A binder for this site has to deal with two kinds of chemistry at once. The surface, on an L,D-TPase catalytic domain-containing protein from Pseudomonadota, is made largely of loops in which aromatic rings lie among charged side chains. The problem is to cover the oily parts without stranding a charge away from water.

The target's sequence is: MHVSVDEQSLTLYDQRGLPQKRYTVSTAKNGVGERVNSYQTPRGWHRVCERIGDDVAADTIIYRRKVTPWKYTPQLAAENPDKDWILTRILWLCGMEPGKNQGGEVDSYDRAIYIHGAGQHVPFGTPTSRGCVRMRNEDVIELYNLTANGIDVLISEEN

The starting design, a 65-residue minibinder, is: NDDGDPEETARILAQFTVPFLRSMRRRGLSLTPAQRREVRAKIRFMRDEGFVEFGDQVLAEYEKQ

All the structures here, and every gain or loss in binding, are computed predictions that no measurement has confirmed. Each design makes one change to the binder and is compared with the best design so far, called the reference.

What happens with P to I at position 6? This proline, in the binder's first helix, rests against the target's Y63 and R64 and has a backbone hydrogen bond to Y63. The design comes out about level in the prediction, so the start remains the reference. Isoleucine keeps the same contacts, which suggests that they do not depend on the proline ring.

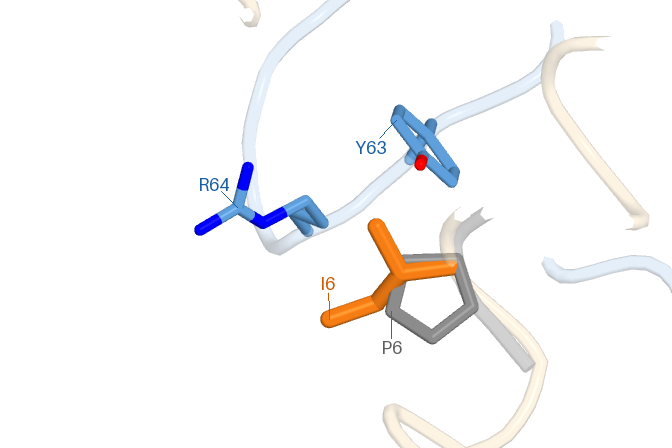
P to I at position 6, with the old side chain in gray, the new one in orange and the target's Y63 and R64 in blue. Throughout, dashed lines are the polar contacts of just the one model drawn; a bond that most other predictions lack is treated as absent in the text.

How does A to L at position 10 fare? The alanine, a turn further along the same helix, has no lasting contact with the target. This design is superior by the score and becomes the reference, so L10 is carried forward. Leucine reaches the target's Y63, as does the binder's E49, while the binder's P6 loses its hydrogen bond to that tyrosine and F51 eases away from it. The longer hydrocarbon side chain probably covers aromatic surface that a methyl group cannot reach.

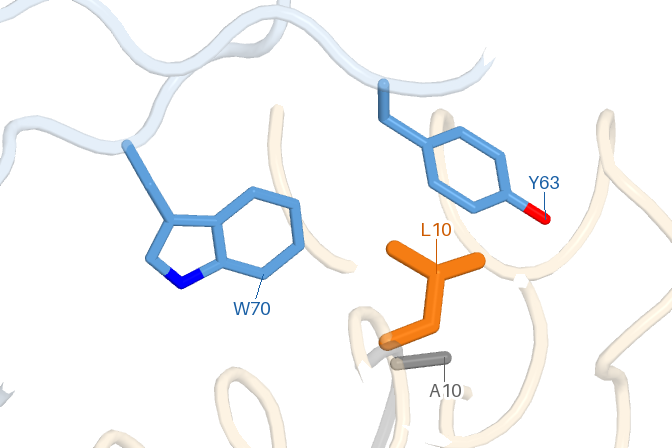
A to L at position 10, beside the target's Y63 and W70.

What does L to G at position 13 do? This first-helix leucine lies against the target's tryptophans W70 and W85. The design comes out far behind in the prediction, and the binder can no longer be placed reliably on the target. Glycine offers the rings no side chain and tends to loosen a helix, so either effect could be responsible.

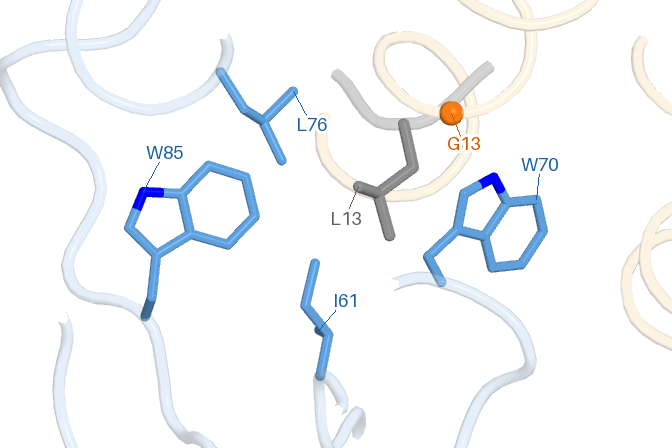
L to G at position 13, with the target's I61, W70, L76 and W85.

What about F to M at position 51? The phenylalanine sits in a binder loop and only grazes the target's Y63. By the score, the design is about even with the reference, which stays. Methionine finds no steady partner, although the binder's D2 now meets the target's Y114 and the binder's P6 regains its hydrogen bond. Position 51 seems too peripheral for this swap to matter.

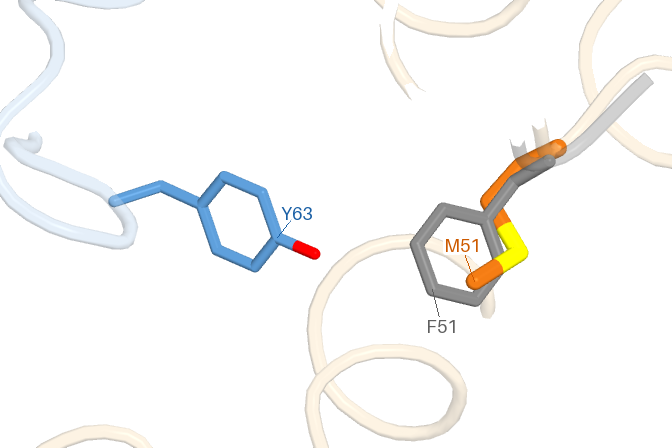
F to M at position 51, shown with the target's Y63.

Where does K to A at position 42 lead? The lysine, in the binder's second helix, leans on the target's P69 and W70. The prediction is essentially unchanged, and lysine is retained. Alanine still touches W70 but lets go of P69, so neither the positive charge nor the long chain appears essential here.

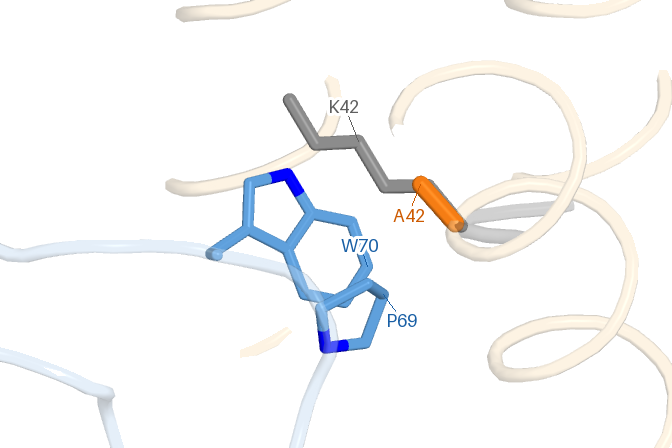
K to A at position 42, next to the target's P69 and W70.

How does P to L at position 6 compare? In the reference, the proline still touches the target's Y63 and R64. The design is far inferior by the score. Leucine touches both residues and forms a backbone hydrogen bond to Y63, so the contacts do not explain the drop. Isoleucine is tolerated here in the starting design, but that design lacks L10, so side-chain shape and surroundings cannot be separated as causes.

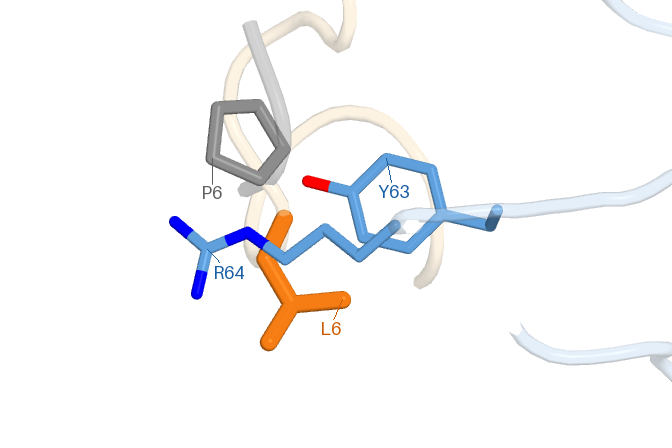
P to L at position 6, with the target's Y63 and R64.

What follows from F to Q at position 45? From the second helix, this ring spans the target's Y63, K66, T68, P69 and W70. The design falls far behind in the prediction, with no dependable bound arrangement. A flexible, polar amide is probably a poor substitute for a flat hydrophobic face that can meet tyrosine, proline and tryptophan together.

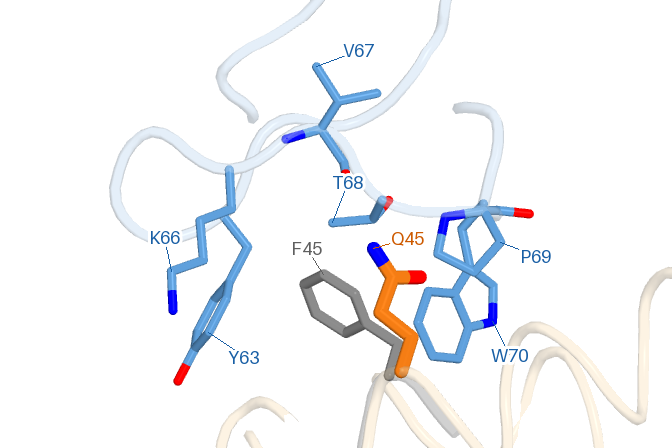
F to Q at position 45, overlaid on the reference's pose, with the target's Y63, K66, T68, P69 and W70.

What is the effect of L to F at position 13? The leucine's partners are the target's W70 and W85. By the score, this design is far inferior to the reference. Phenylalanine keeps both tryptophans and adds the target's I61, but the binder's P6 and L10 no longer lie against the target's Y63. The larger ring may shift the helix, gaining a local contact at the expense of its neighbors.

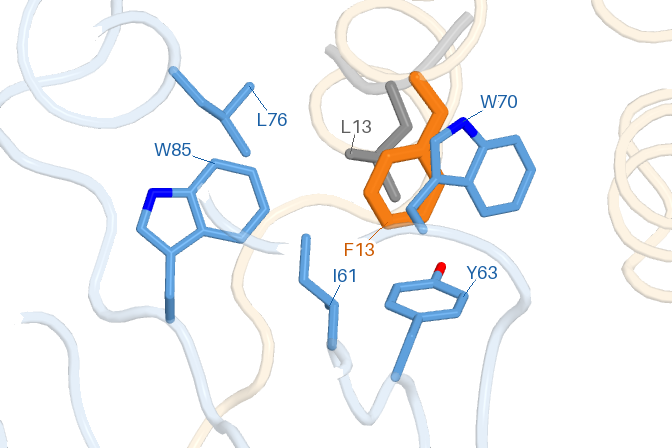
L to F at position 13, among the target's I61, Y63, W70, L76 and W85.

And L to R at position 13? The residue replaced is again the leucine against the target's W70 and W85. The design comes out far behind, and the prediction settles on no trustworthy complex. Arginine can stack on tryptophan in some settings, but here the cost of taking its charge out of water probably outweighs any such benefit.

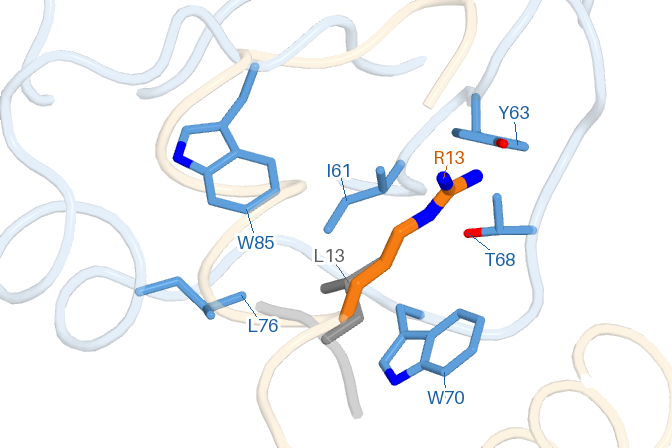
L to R at position 13, overlaid on the reference's pose, with the target's I61, Y63, W70, L76 and W85.

How does E to I at position 49 turn out? This second-helix glutamate touches the target's Y63 and K66 and forms a salt bridge with the lysine. The design is inferior by the score. Isoleucine stays in contact with both residues but cannot pair with a charge, and the binder's P6 loses its packing against the target's Y63 and R64 while regaining a backbone hydrogen bond. The missing salt bridge is a likely cause, though the shift at P6 may contribute.

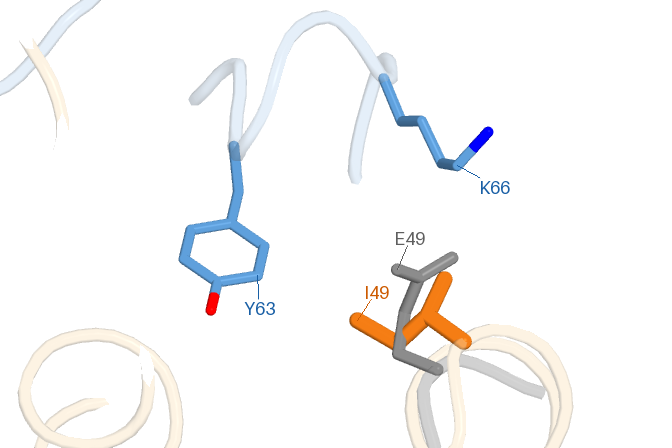
E to I at position 49, beside the target's Y63 and K66.

What comes of D to F at position 3? The aspartate, in the binder's N-terminal loop, makes a salt bridge with the target's R65 and touches its I86. The design roughly ties with the reference in the prediction and is not kept. Phenylalanine lies against the target's R111 instead, which suggests a loop mobile enough to trade one partner for another.

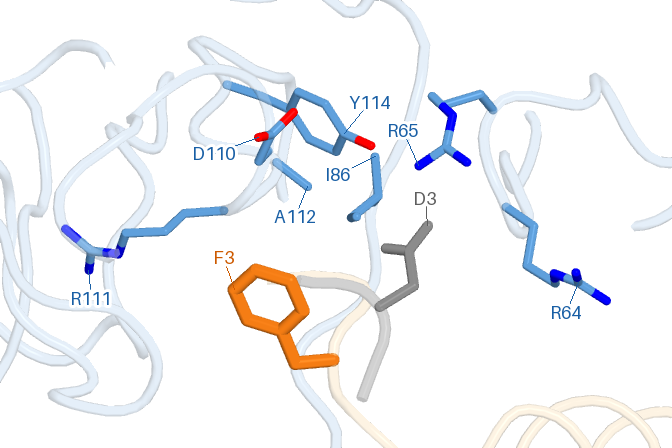
D to F at position 3, with target residues including R65, I86 and R111.

What happens with N to S at position 1? The binder's first residue shares a backbone-to-backbone hydrogen bond with the target's R111. The two designs are about equal by the score, and the reference stands. Serine hydrogen-bonds to the target's D84, pairs its backbone with that of A112 and touches C132. Such bonds at a flexible chain end may do little more than replace bonds to water.

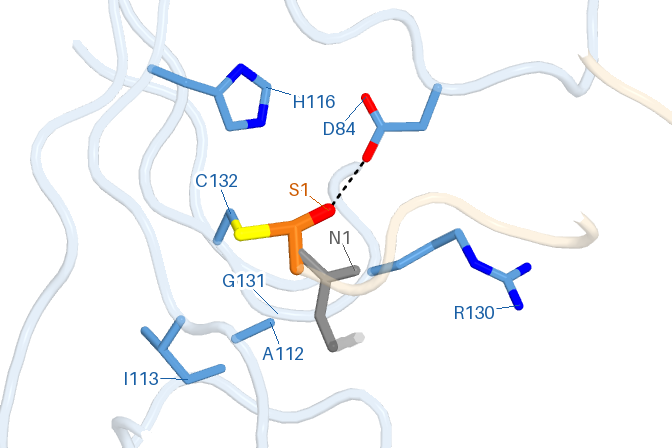
N to S at position 1, with target residues including D84, A112 and C132.

How does F to Y at position 16 fare? This first-helix ring rests on Q75 and L76, in a helix of the target. The design comes out behind in the prediction. Tyrosine keeps L76 and gains a hydrogen bond to the target's E79, but loses Q75. The new bond may not repay the lost packing and the cost of stripping water from a hydroxyl and a carboxylate.

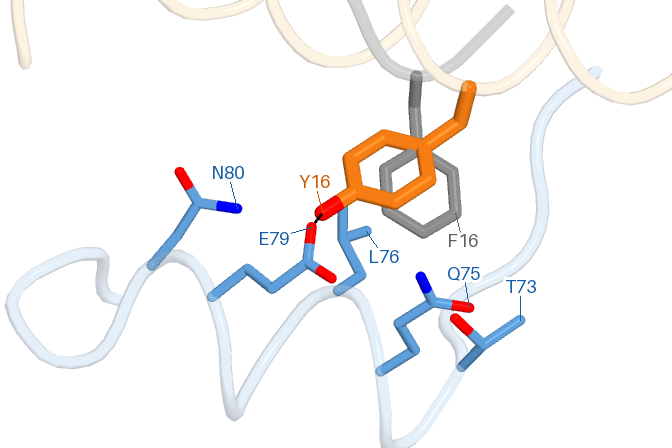
F to Y at position 16, near the target's Q75, L76 and E79.

What does M to I at position 46 do? The methionine reaches from the second helix to the target's W70. This design comes out ahead in the prediction and becomes the reference, carrying I46 along with L10. Isoleucine touches the same tryptophan, so no new partner explains the gain. One possibility is that a compact, branched side chain gives up less freedom than methionine when it settles against the ring.

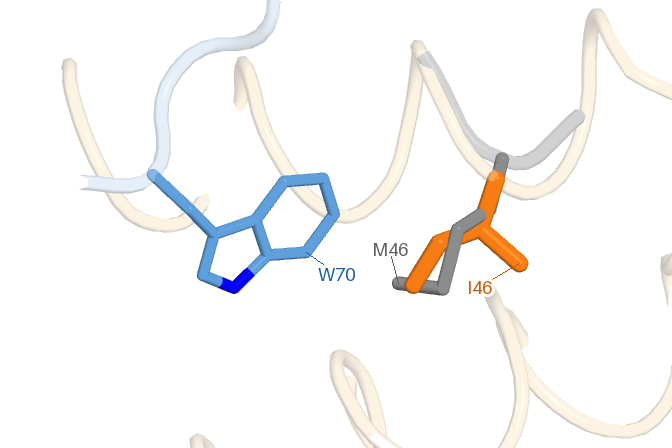
M to I at position 46, beside the target's W70.

What about P to N at position 19? This proline lies in the first helix and makes no persistent contact with the target. The design is far superior by the score, and N19 joins L10 and I46 in a new reference. Asparagine itself only brushes the target's E79. Further away, the binder's N1, D2 and D3 gain contacts with the target's R130, H116 and Y114 respectively, while D3 gives up a backbone hydrogen bond to the target's K83. Proline lacks the backbone hydrogen that a helix normally bonds through, so replacing it may relieve a distortion and let the binder sit better.

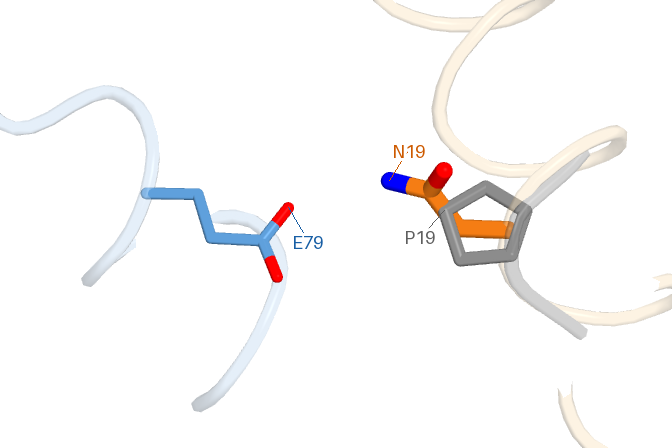
P to N at position 19, shown with the target's E79.

Where does L to Y at position 13 lead? The leucine now nestles against the target's W70, L76 and W85, with a backbone hydrogen bond to W70. The design comes out far behind in the prediction. Tyrosine keeps the tryptophans and reaches the target's I61 and Y63, but loses L76 and the hydrogen bond, and the binder's N-terminal contacts rearrange. As with phenylalanine, an aromatic ring seems a poor match for this space.

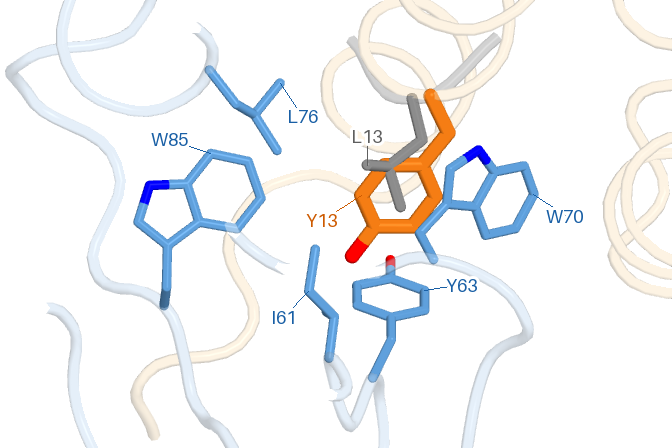
L to Y at position 13, among the target's I61, Y63, W70, L76 and W85.

What is the effect of K to F at position 42? The lysine still lies along the target's P69 and W70. By the score, the design is far inferior. Phenylalanine touches the same pair, but the binder's L13 loses its backbone hydrogen bond to W70. A rigid ring may crowd this spot, although the contacts alone do not account for so large a drop.

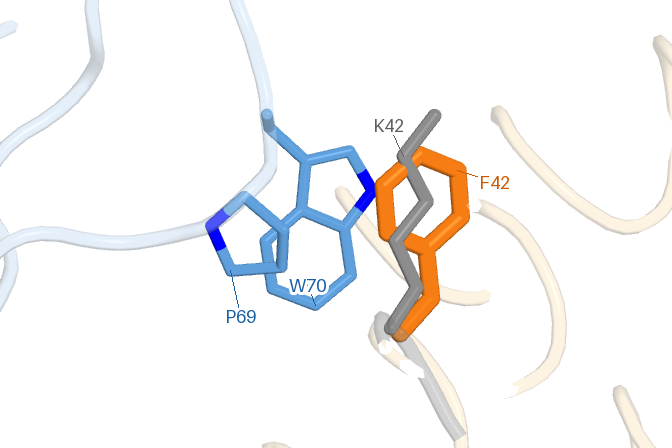
K to F at position 42, next to the target's P69 and W70.

And K to M at position 42? The change replaces the same lysine, with its contacts to the target's P69 and W70. The design comes out about level in the prediction, leaving the reference in place. Methionine keeps both contacts, and the binder's L13 again loses its hydrogen bond. That loss is therefore unlikely to explain the phenylalanine result, and the bulk and stiffness of the ring look more plausible.

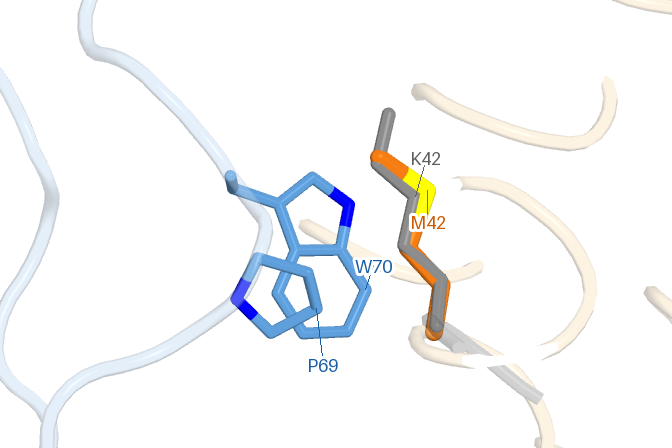
K to M at position 42, with the target's P69 and W70.

How does T to I at position 9 compare? This first-helix threonine touches the target's Y63 and K83 and hydrogen-bonds to the lysine. The design is on a par with the reference by the score, so threonine stays. Isoleucine keeps both contacts without the bond, while the binder's E8 forms a salt bridge with K83. Elsewhere, the binder's L13 loses its hydrogen bond and its A41 leaves the target's P69, so gains and losses may roughly cancel.

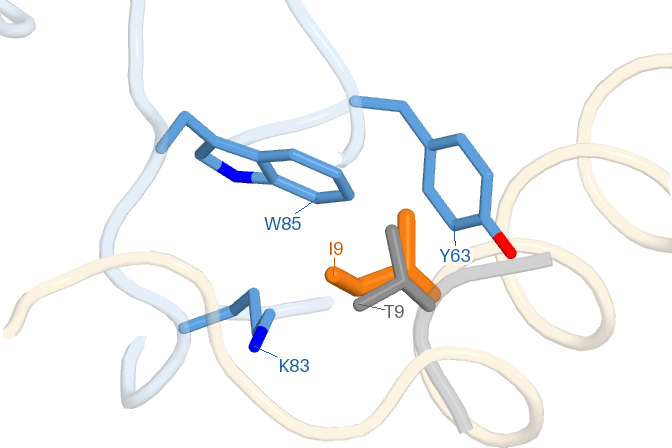
T to I at position 9, with the target's Y63, K83 and W85.

The best design overall combines A to L at position 10, M to I at position 46 and P to N at position 19. It comes out far ahead of the start in the prediction, and its interface is modelled with confidence.

Its sequence is: NDDGDPEETLRILAQFTVNFLRSMRRRGLSLTPAQRREVRAKIRFIRDEGFVEFGDQVLAEYEKQ

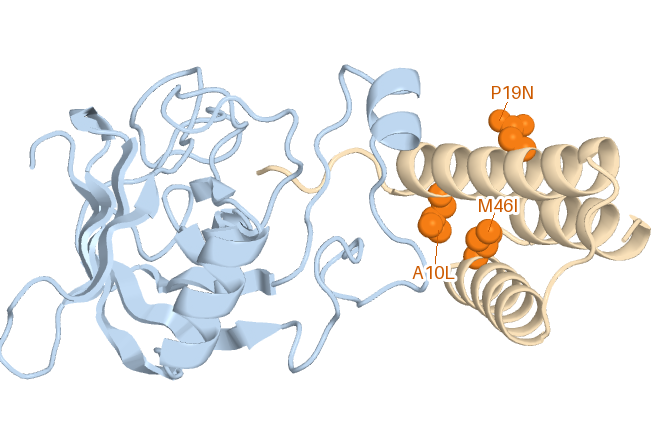
The whole final complex, with the target in pale blue, the binder in pale orange and the side chains that differ from the start as orange spheres.

For this target, the predictions favor closely fitted hydrophobic side chains around its Y63, W70 and W85. On the binder, positions 13 and 45 appear to carry the interface. Leucine at 13 is strongly preferred to glycine, arginine, phenylalanine and tyrosine, and phenylalanine at 45 is strongly preferred to glutamine. Around them, the favored choices are leucine at 10, isoleucine at 46 and phenylalanine rather than tyrosine at 16, with glutamate at 49 to pair with the target's K66.

The predictions also favor asparagine over proline at binder position 19, even though it hardly meets the target. They allow some latitude at positions 1, 3, 9 and 51, and accept a small or flexible side chain at 42. They count against phenylalanine at 42 and, at least alongside L10, leucine at 6. Extra contacts alone are a poor guide to predicted binding here, especially when they come at the cost of packing that is already in place.